# A minibinder for the small subunit of 3-isopropylmalate dehydratase

An arginine on one of the target's helices offers two kinds of chemistry at once: a charged tip that donates hydrogen bonds and a long carbon stem that a hydrophobic side chain can lean against. The target is the small subunit of bacterial 3-isopropylmalate dehydratase, and the binder is an 87-residue minibinder. Every structure and binding effect described here is a computed prediction, not a measurement.

Target sequence: MTKVKGRVRKFGDNIDTDVIAPGPFLQLPIEEMKKYTFSPIQPDFYKTVQEGDIIVAGNNFGCGSSREQATYVVKALGIRFIVSESIARIFFRNCIGLGIYPIISKGVSKIFEEGDEIEIDFTTGEIKNLKTGKKTSFEPLTGTPLEILESGGILSILKKKIEKEE

Starting binder sequence: MKEALKYILKYIYYKMKEGEEAMEQAYDFLEEVLDLLFFDPDDPDDRKIKNEVIELVRKEIKKAKKNKGSYEDIEELAEELLKIINR

Computed backbone of the complex, before any changes:
Amino acid sequence: MTKVKGRVRKFGDNIDTDVIAPGPFLQLPIEEMKKYTFSPIQPDFYKTVQEGDIIVAGNNFGCGSSREQATYVVKALGIRFIVSESIARIFFRNCIGLGIYPIISKGVSKIFEEGDEIEIDFTTGEIKNLKTGKKTSFEPLTGTPLEILESGGILSILKKKIEKEE
Amino acid sequence: MKEALKYILKYIYYKMKEGEEAMEQAYDFLEEVLDLLFFDPDDPDDRKIKNEVIELVRKEIKKAKKNKGSYEDIEELAEELLKIINR
């Protein structure tokens, strides 16, 4: 993966796991639960989200509880990349485990608005707003986290390792 | 995360059959995954729990080796590990 583009879905600071995967719906199967993703702040998110949309957010994205369902619903909606000023540690690692690429980029929330087109260059670490030409940067992941992400998640990489043994 | 634990255990089980060096590399991978996906490596309490998990896995794999790879309890072991991790 060298470059990706996508439509920006913009959020602010402190988007917690109760906003991402609201508590009343945690007993539902993921395919039903995903219909309520972000519903406390964007009730229509499920109706407007498209495969390949990229989240851009402020500080502390994914804060709150260690709710795994938050990453499951985001992936189920076709989101593969989350770009934020900062990402809560547990959410960050849950993203990697599920094959969602978490990107931390200082200043990114200031250069994107809802519906802008974002380009991410994993070779250079450049992030560009294709509407305005504004740029910022990030540190691309390397090593085992990257291997997990490129495989599509921890289950995908482990299934590949096991298949080679049979 | 239960499913991930099951696949990691299965991977270690296969590497056990390849020999000591392959098995130790599989344990290094387990520890790396635990630090990456399950524990905070800077939290002393998490480090203690992680070590408990690794010791339990080593113990159960050693039993499986003696029983010609009888690993029929993989579901049960993964559930036990998850309970330890979530304490």

That arginine is R93. In the starting model, the binder's helix 2 lies against it and against target I96, G97, T144, P145 and I154. The binder's helix 1 follows a helical stretch of the target from I154 to E165, where hydrophobic and charged side chains mix. Each design mutates the current lead, initially the starting binder, and is compared with it.

Design 1. The binder with L36R is predicted to be a far weaker hit than the current lead. L36, on helix 2, rests against target I96 and P145, whereas the arginine variant cannot be placed reliably on the target. A long, charged side chain probably suits this nonpolar patch poorly.

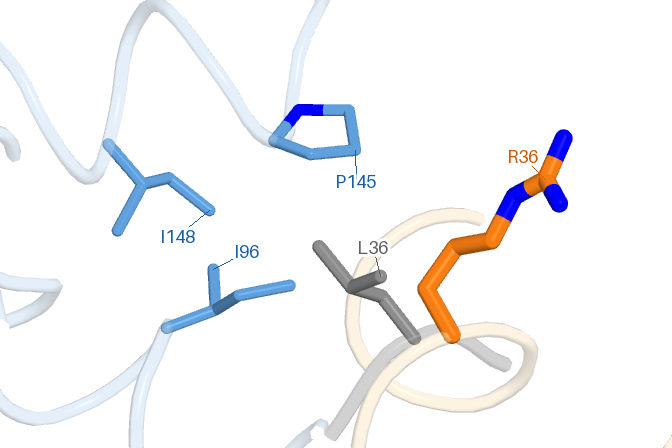
L36R, laid onto the earlier design's pose, near target I96, P145 and I148, with the old side chain gray, the new one orange and target residues blue. Here and below, any dashes link polar atoms that lie close in one sampled model; the discussion ignores those that don't recur across predictions.

Design 2. With E18V+F39M, predicted affinity stays about where it was, and the lead is unchanged. On helix 1, valine removes a negative charge close to target E165 but hardly reaches that residue. In the loop after helix 2, F39 only grazes target R89 and R93, while M39 hydrogen-bonds to R89 through its backbone. Both changes look helpful, so the contacts do not explain the flat result.

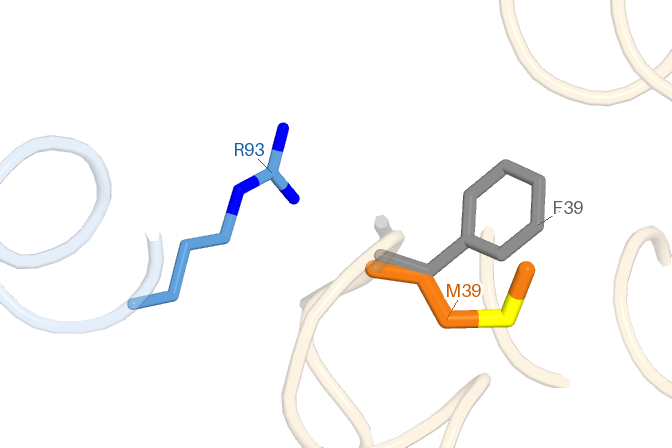
F39M beside target R93.

Design 3. Following M1K+Y11Q, predicted binding is sharply reduced. In the lead, the N-terminal M1 touches target E68, and Y11 on helix 1 lies against target K161. The variant has no dependable binding mode. Losing the ring's broad surface is a plausible cause, but the two mutations cannot be separated here.

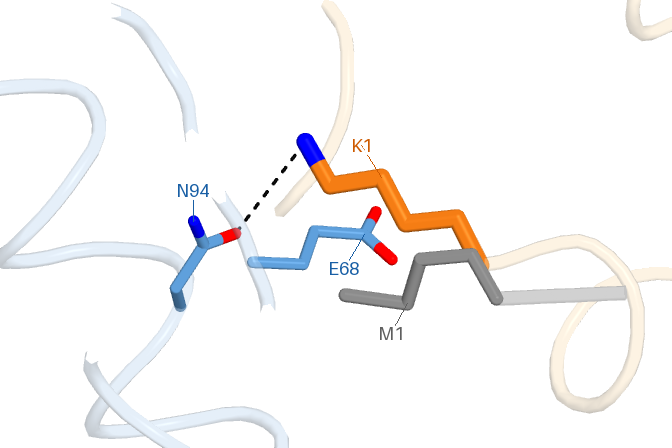
M1K with target E68 and N94.

Design 4. K15M+F39L yields a binder predicted to be tighter, and it becomes the current lead. On helix 1, M15 gives up the lysine's salt bridge to target E165 but stays in contact with it. L39 makes a backbone hydrogen bond to target R89, and binder F29 gains contact with target I154. Neither mutation can take sole credit, but the salt bridge from position 15 appears dispensable.

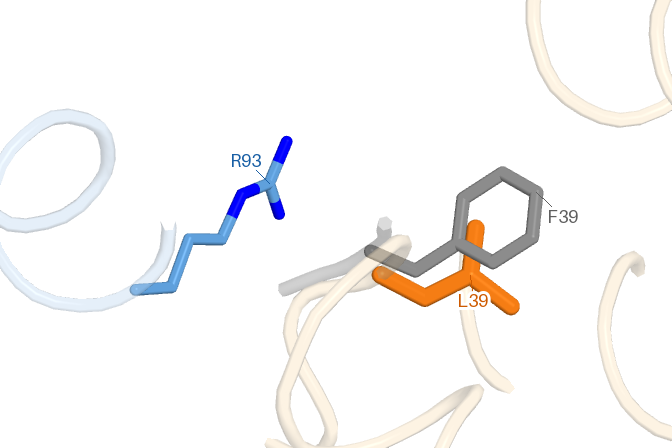
F39L beside target R93.

Design 5. With F29K+E32K, the binder appears in the model to bind less tightly. On helix 2, F29 covers target I154, L158 and K161, and E32 hydrogen-bonds to target T144. K29 instead forms a salt bridge with target E165, while K32 finds no steady partner. The binder shifts, gaining contacts with target E68, I148 and L158 while binder E3, A4 and Y11 lose theirs with L155, I154 and K161. The new interactions apparently do not repay what is lost.

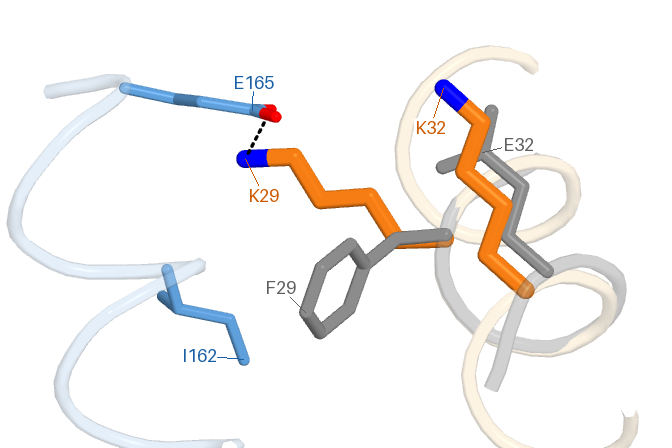
F29K+E32K near target I162 and E165, with the old binder laid onto the new pose.

Design 6. The binder with Y11D is a far weaker predicted hit. Y11 lies across target K161 and I162, and with aspartate there the model finds no convincing complex. This single mutation shows that the position matters. Although aspartate could in principle pair with lysine, the site seems to prefer a broad ring against the lysine's carbon chain and the neighboring isoleucine.

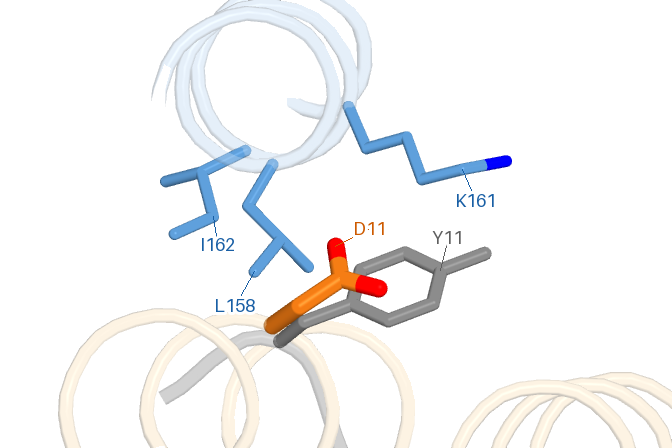
Y11D, laid onto the earlier design's pose, near target L158, K161 and I162.

Design 7. With D35K+L37E, predicted affinity falls steeply. Both positions are on helix 2. D35 merely brushes target R89, but L37 nestles among target R93, I96, G97 and I154, with its backbone hydrogen-bonded to R93. The variant's placement is uncertain. Putting a carboxylate in that largely nonpolar hollow is the likelier problem, though a lysine near R89 may add repulsion.

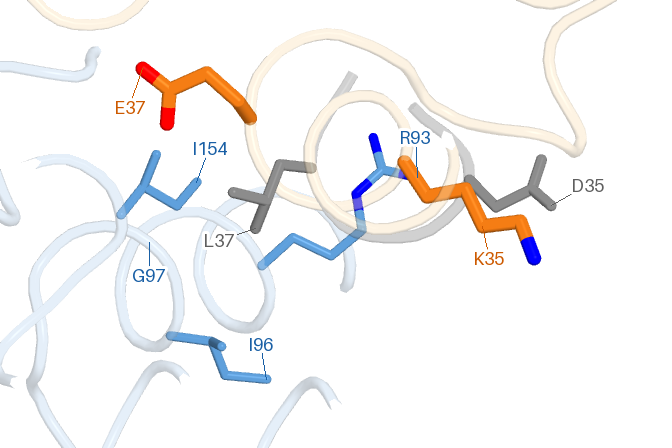
D35K+L37E with target R93, I96, G97 and I154.

Design 8. Following Y14I+L36T, predicted binding is enhanced, and both mutations enter the lead. On helix 1, position 14 trades contact with target E166 for I162, a natural partner for isoleucine. The smaller T36 keeps target P145 and lets go of I96. Nearby, binder F29 moves from target I154 to I157, and binder L37 exchanges its side-chain contact with R93 for I148. The gain may come from this repacking as much as from either new side chain.

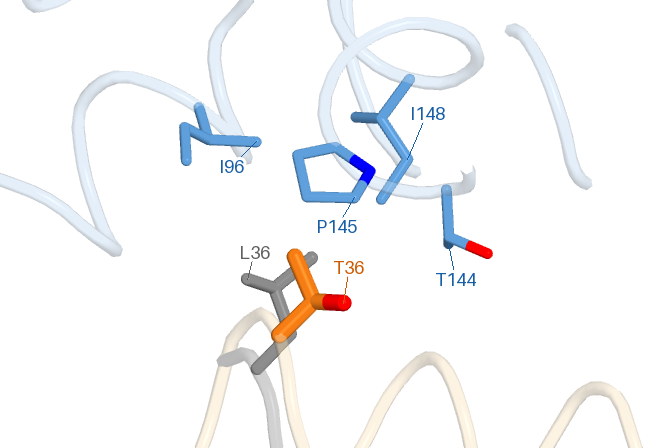
L36T among target I96, T144, P145 and I148.

Design 9. A4R+Y11I yields a binder predicted to be much looser, with no trustworthy position on the target. In the lead, the small A4 on helix 1 sits against target I154, and Y11 covers K161 and I162. Arginine may be too bulky for the first spot, and isoleucine may lack the reach for the second. Either could account for the loss.

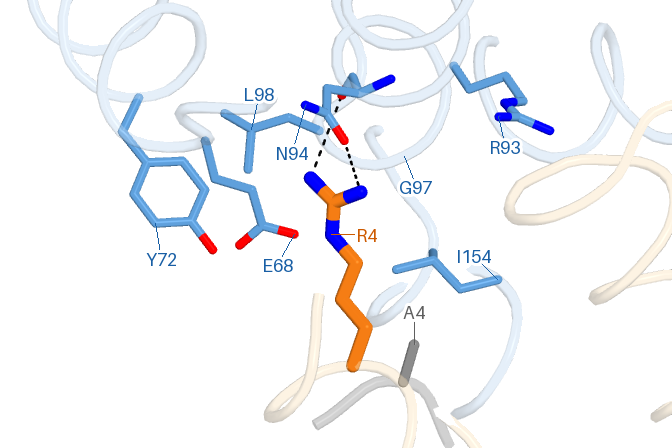
A4R with target E68, Y72, R93, N94, G97, L98 and I154.

Design 10. With I14M+V33I, the binder appears to bind less tightly in the prediction. M14 keeps target I162 and adds E165, while I33 on helix 2 touches target I154 just as valine does. Binder F29 loses target I157. The extra bulk may disturb neighboring packing, although the contacts explain the result only weakly.

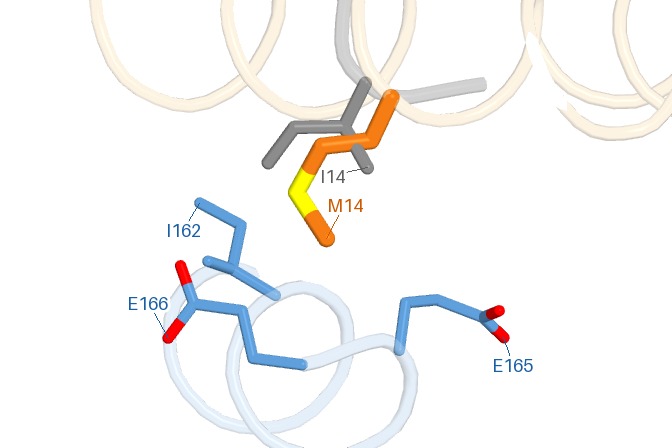
I14M near target I162, E165 and E166.

Design 11. The binder with I8M is predicted to be a stronger hit and takes over as the current lead. Position 8, on helix 1, touches target L158 before and after, and binder Y11 now reaches L158 too. Flexible, unbranched methionine probably lets the side chains settle more closely around that leucine.

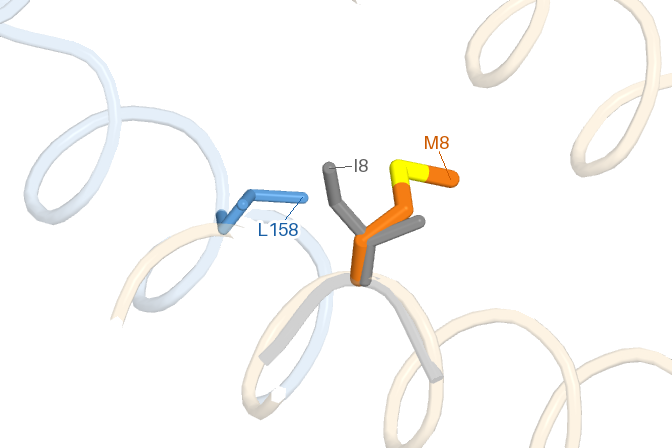
I8M against target L158.

Design 12. With Y7Q+M8D, predicted affinity drops heavily, and no reliable complex emerges. In the lead, Y7 on helix 1 spans target L155, L158, K159 and I162, and M8 also covers L158. Two polar replacements presumably leave this hydrophobic strip without a suitable partner, though their separate costs are unknown.

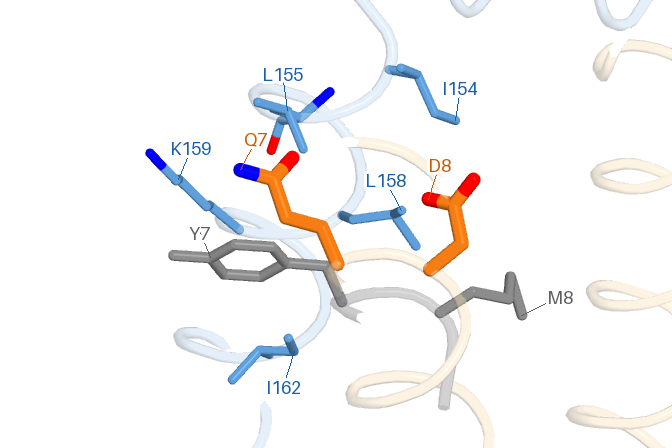
Y7Q+M8D, laid onto the earlier design's pose, near target I154, L155, L158, K159 and I162.

Design 13. Following Y11G+L39P, predicted binding is greatly reduced. Y11 at this stage contacts target L158, K161 and I162, whereas L39 only skims R89 and R93. The model cannot settle the variant on the target. Glycine removes the whole side chain and tends to destabilize a helix, which fits the other losses involving position 11, but proline may also distort the loop.

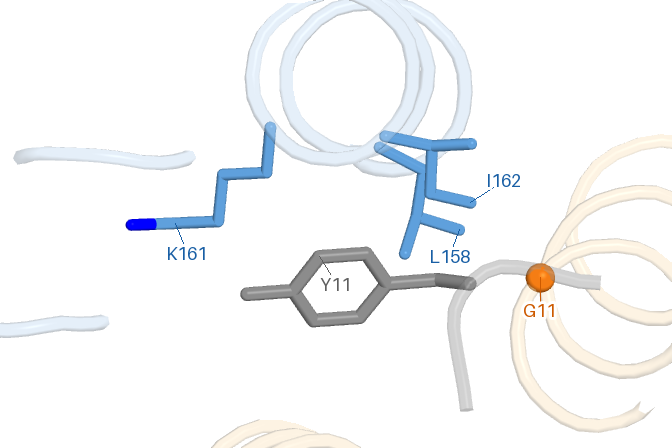
Y11G near target L158, K161 and I162.

Design 14. I14W yields a far looser binder in the prediction. I14 fits against target I162 and E165, while the tryptophan variant has no well-defined placement. Since earlier leads accommodate tyrosine here, the likely trouble is the size and shape of the larger double ring.

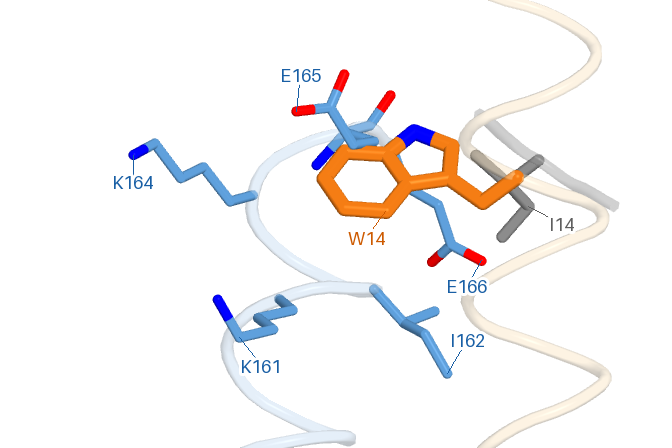
I14W, laid onto the earlier design's pose, near target K161, I162, K164, E165 and E166.

Design 15. With Y7L+E18K+E32D+F38Y, the binder is predicted to bind more tightly, and all four mutations join the lead. L7 retains the tyrosine's contacts with target L155, L158, K159 and I162. K18 replaces a like-charge encounter with a salt bridge to target E165 and a hydrogen bond to its backbone. D32 preserves the hydrogen bond to target T144.

On helix 2, Y38 loses the backbone hydrogen bond to target R93, but binder L37 regains one. Elsewhere, binder I14 moves from target E165 to E166, Y11 leaves L158, and M1 loses a backbone hydrogen bond to E68. The charge reversal at position 18 is an attractive explanation for the gain, but no design tests it alone.

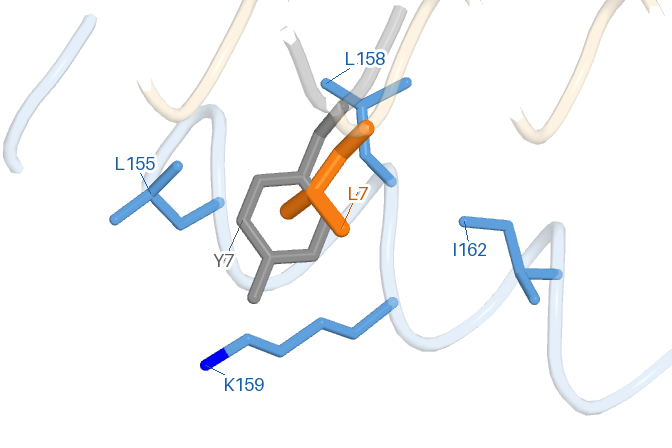
Y7L against target L155, L158, K159 and I162.

Design 16. The binder with D43N is a comparable predicted hit, so the lead stays as it is. Neither side chain at this loop position makes lasting contact with the target, which probably explains why removing the charge matters little.

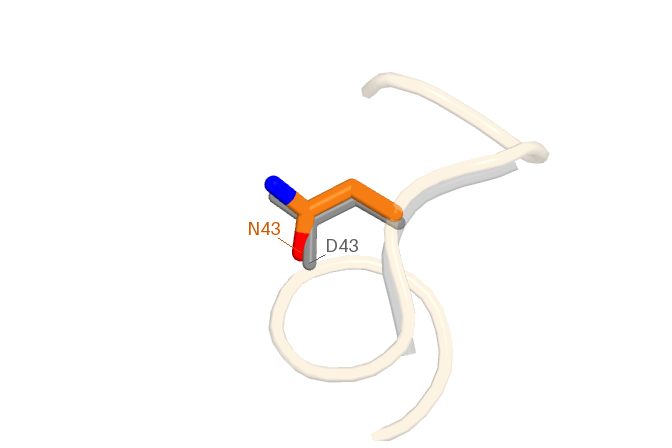
D43N, with no target residue close enough to be drawn.

The best design overall is design 15, which carries Y7L+I8M+Y14I+K15M+E18K+E32D+L36T+F38Y+F39L relative to the start. It is predicted to bind far better than the starting binder, and its interface is modelled with confidence.

Final binder sequence: MKEALKLMLKYIYIMMKKGEEAMEQAYDFLEDVLDTLYLDPDDPDDRKIKNEVIELVRKEIKKAKKNKGSYEDIEELAEELLKIINR

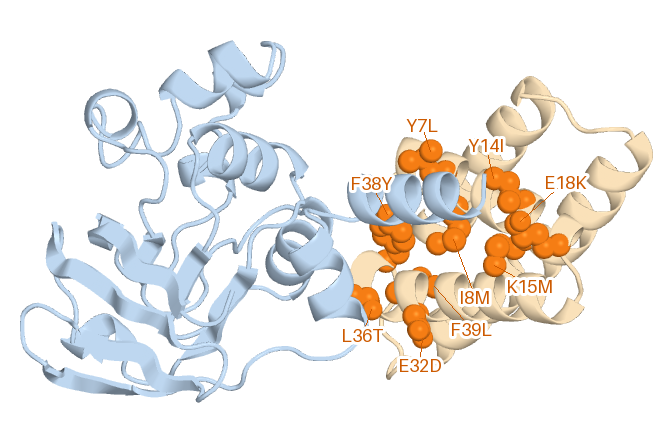
The whole final complex, with the target pale blue, the binder pale orange and the side chains that differ from the start as orange spheres.

For this target, the predictions favor hydrophobic coverage of the helix running from I154 to I162. On the binder's helix 1, that means a small residue at 4, leucine or tyrosine at 7, methionine at 8, tyrosine at 11 and a compact isoleucine at 14. At the edge of this strip, the best design meets target E165 with methionine at 15 and lysine at 18.

On helix 2, the predictions favor phenylalanine at 29 over target I157, L158 and K161, valine at 33 against I154, and leucine at 37 in the hollow beside R93. An acidic residue at 32 hydrogen-bonds to target T144, and a small, uncharged residue at 36 suits P145.

The clearest things to avoid, each tested alone, are aspartate at 11, tryptophan at 14 and arginine at 36. Designs that put charged or polar residues at 4, 7, 8, 29 or 37 also fare worse in the predictions, though always alongside a second mutation. Charge seems best placed at the rim of the interface, with its center left to closely fitting hydrophobic side chains.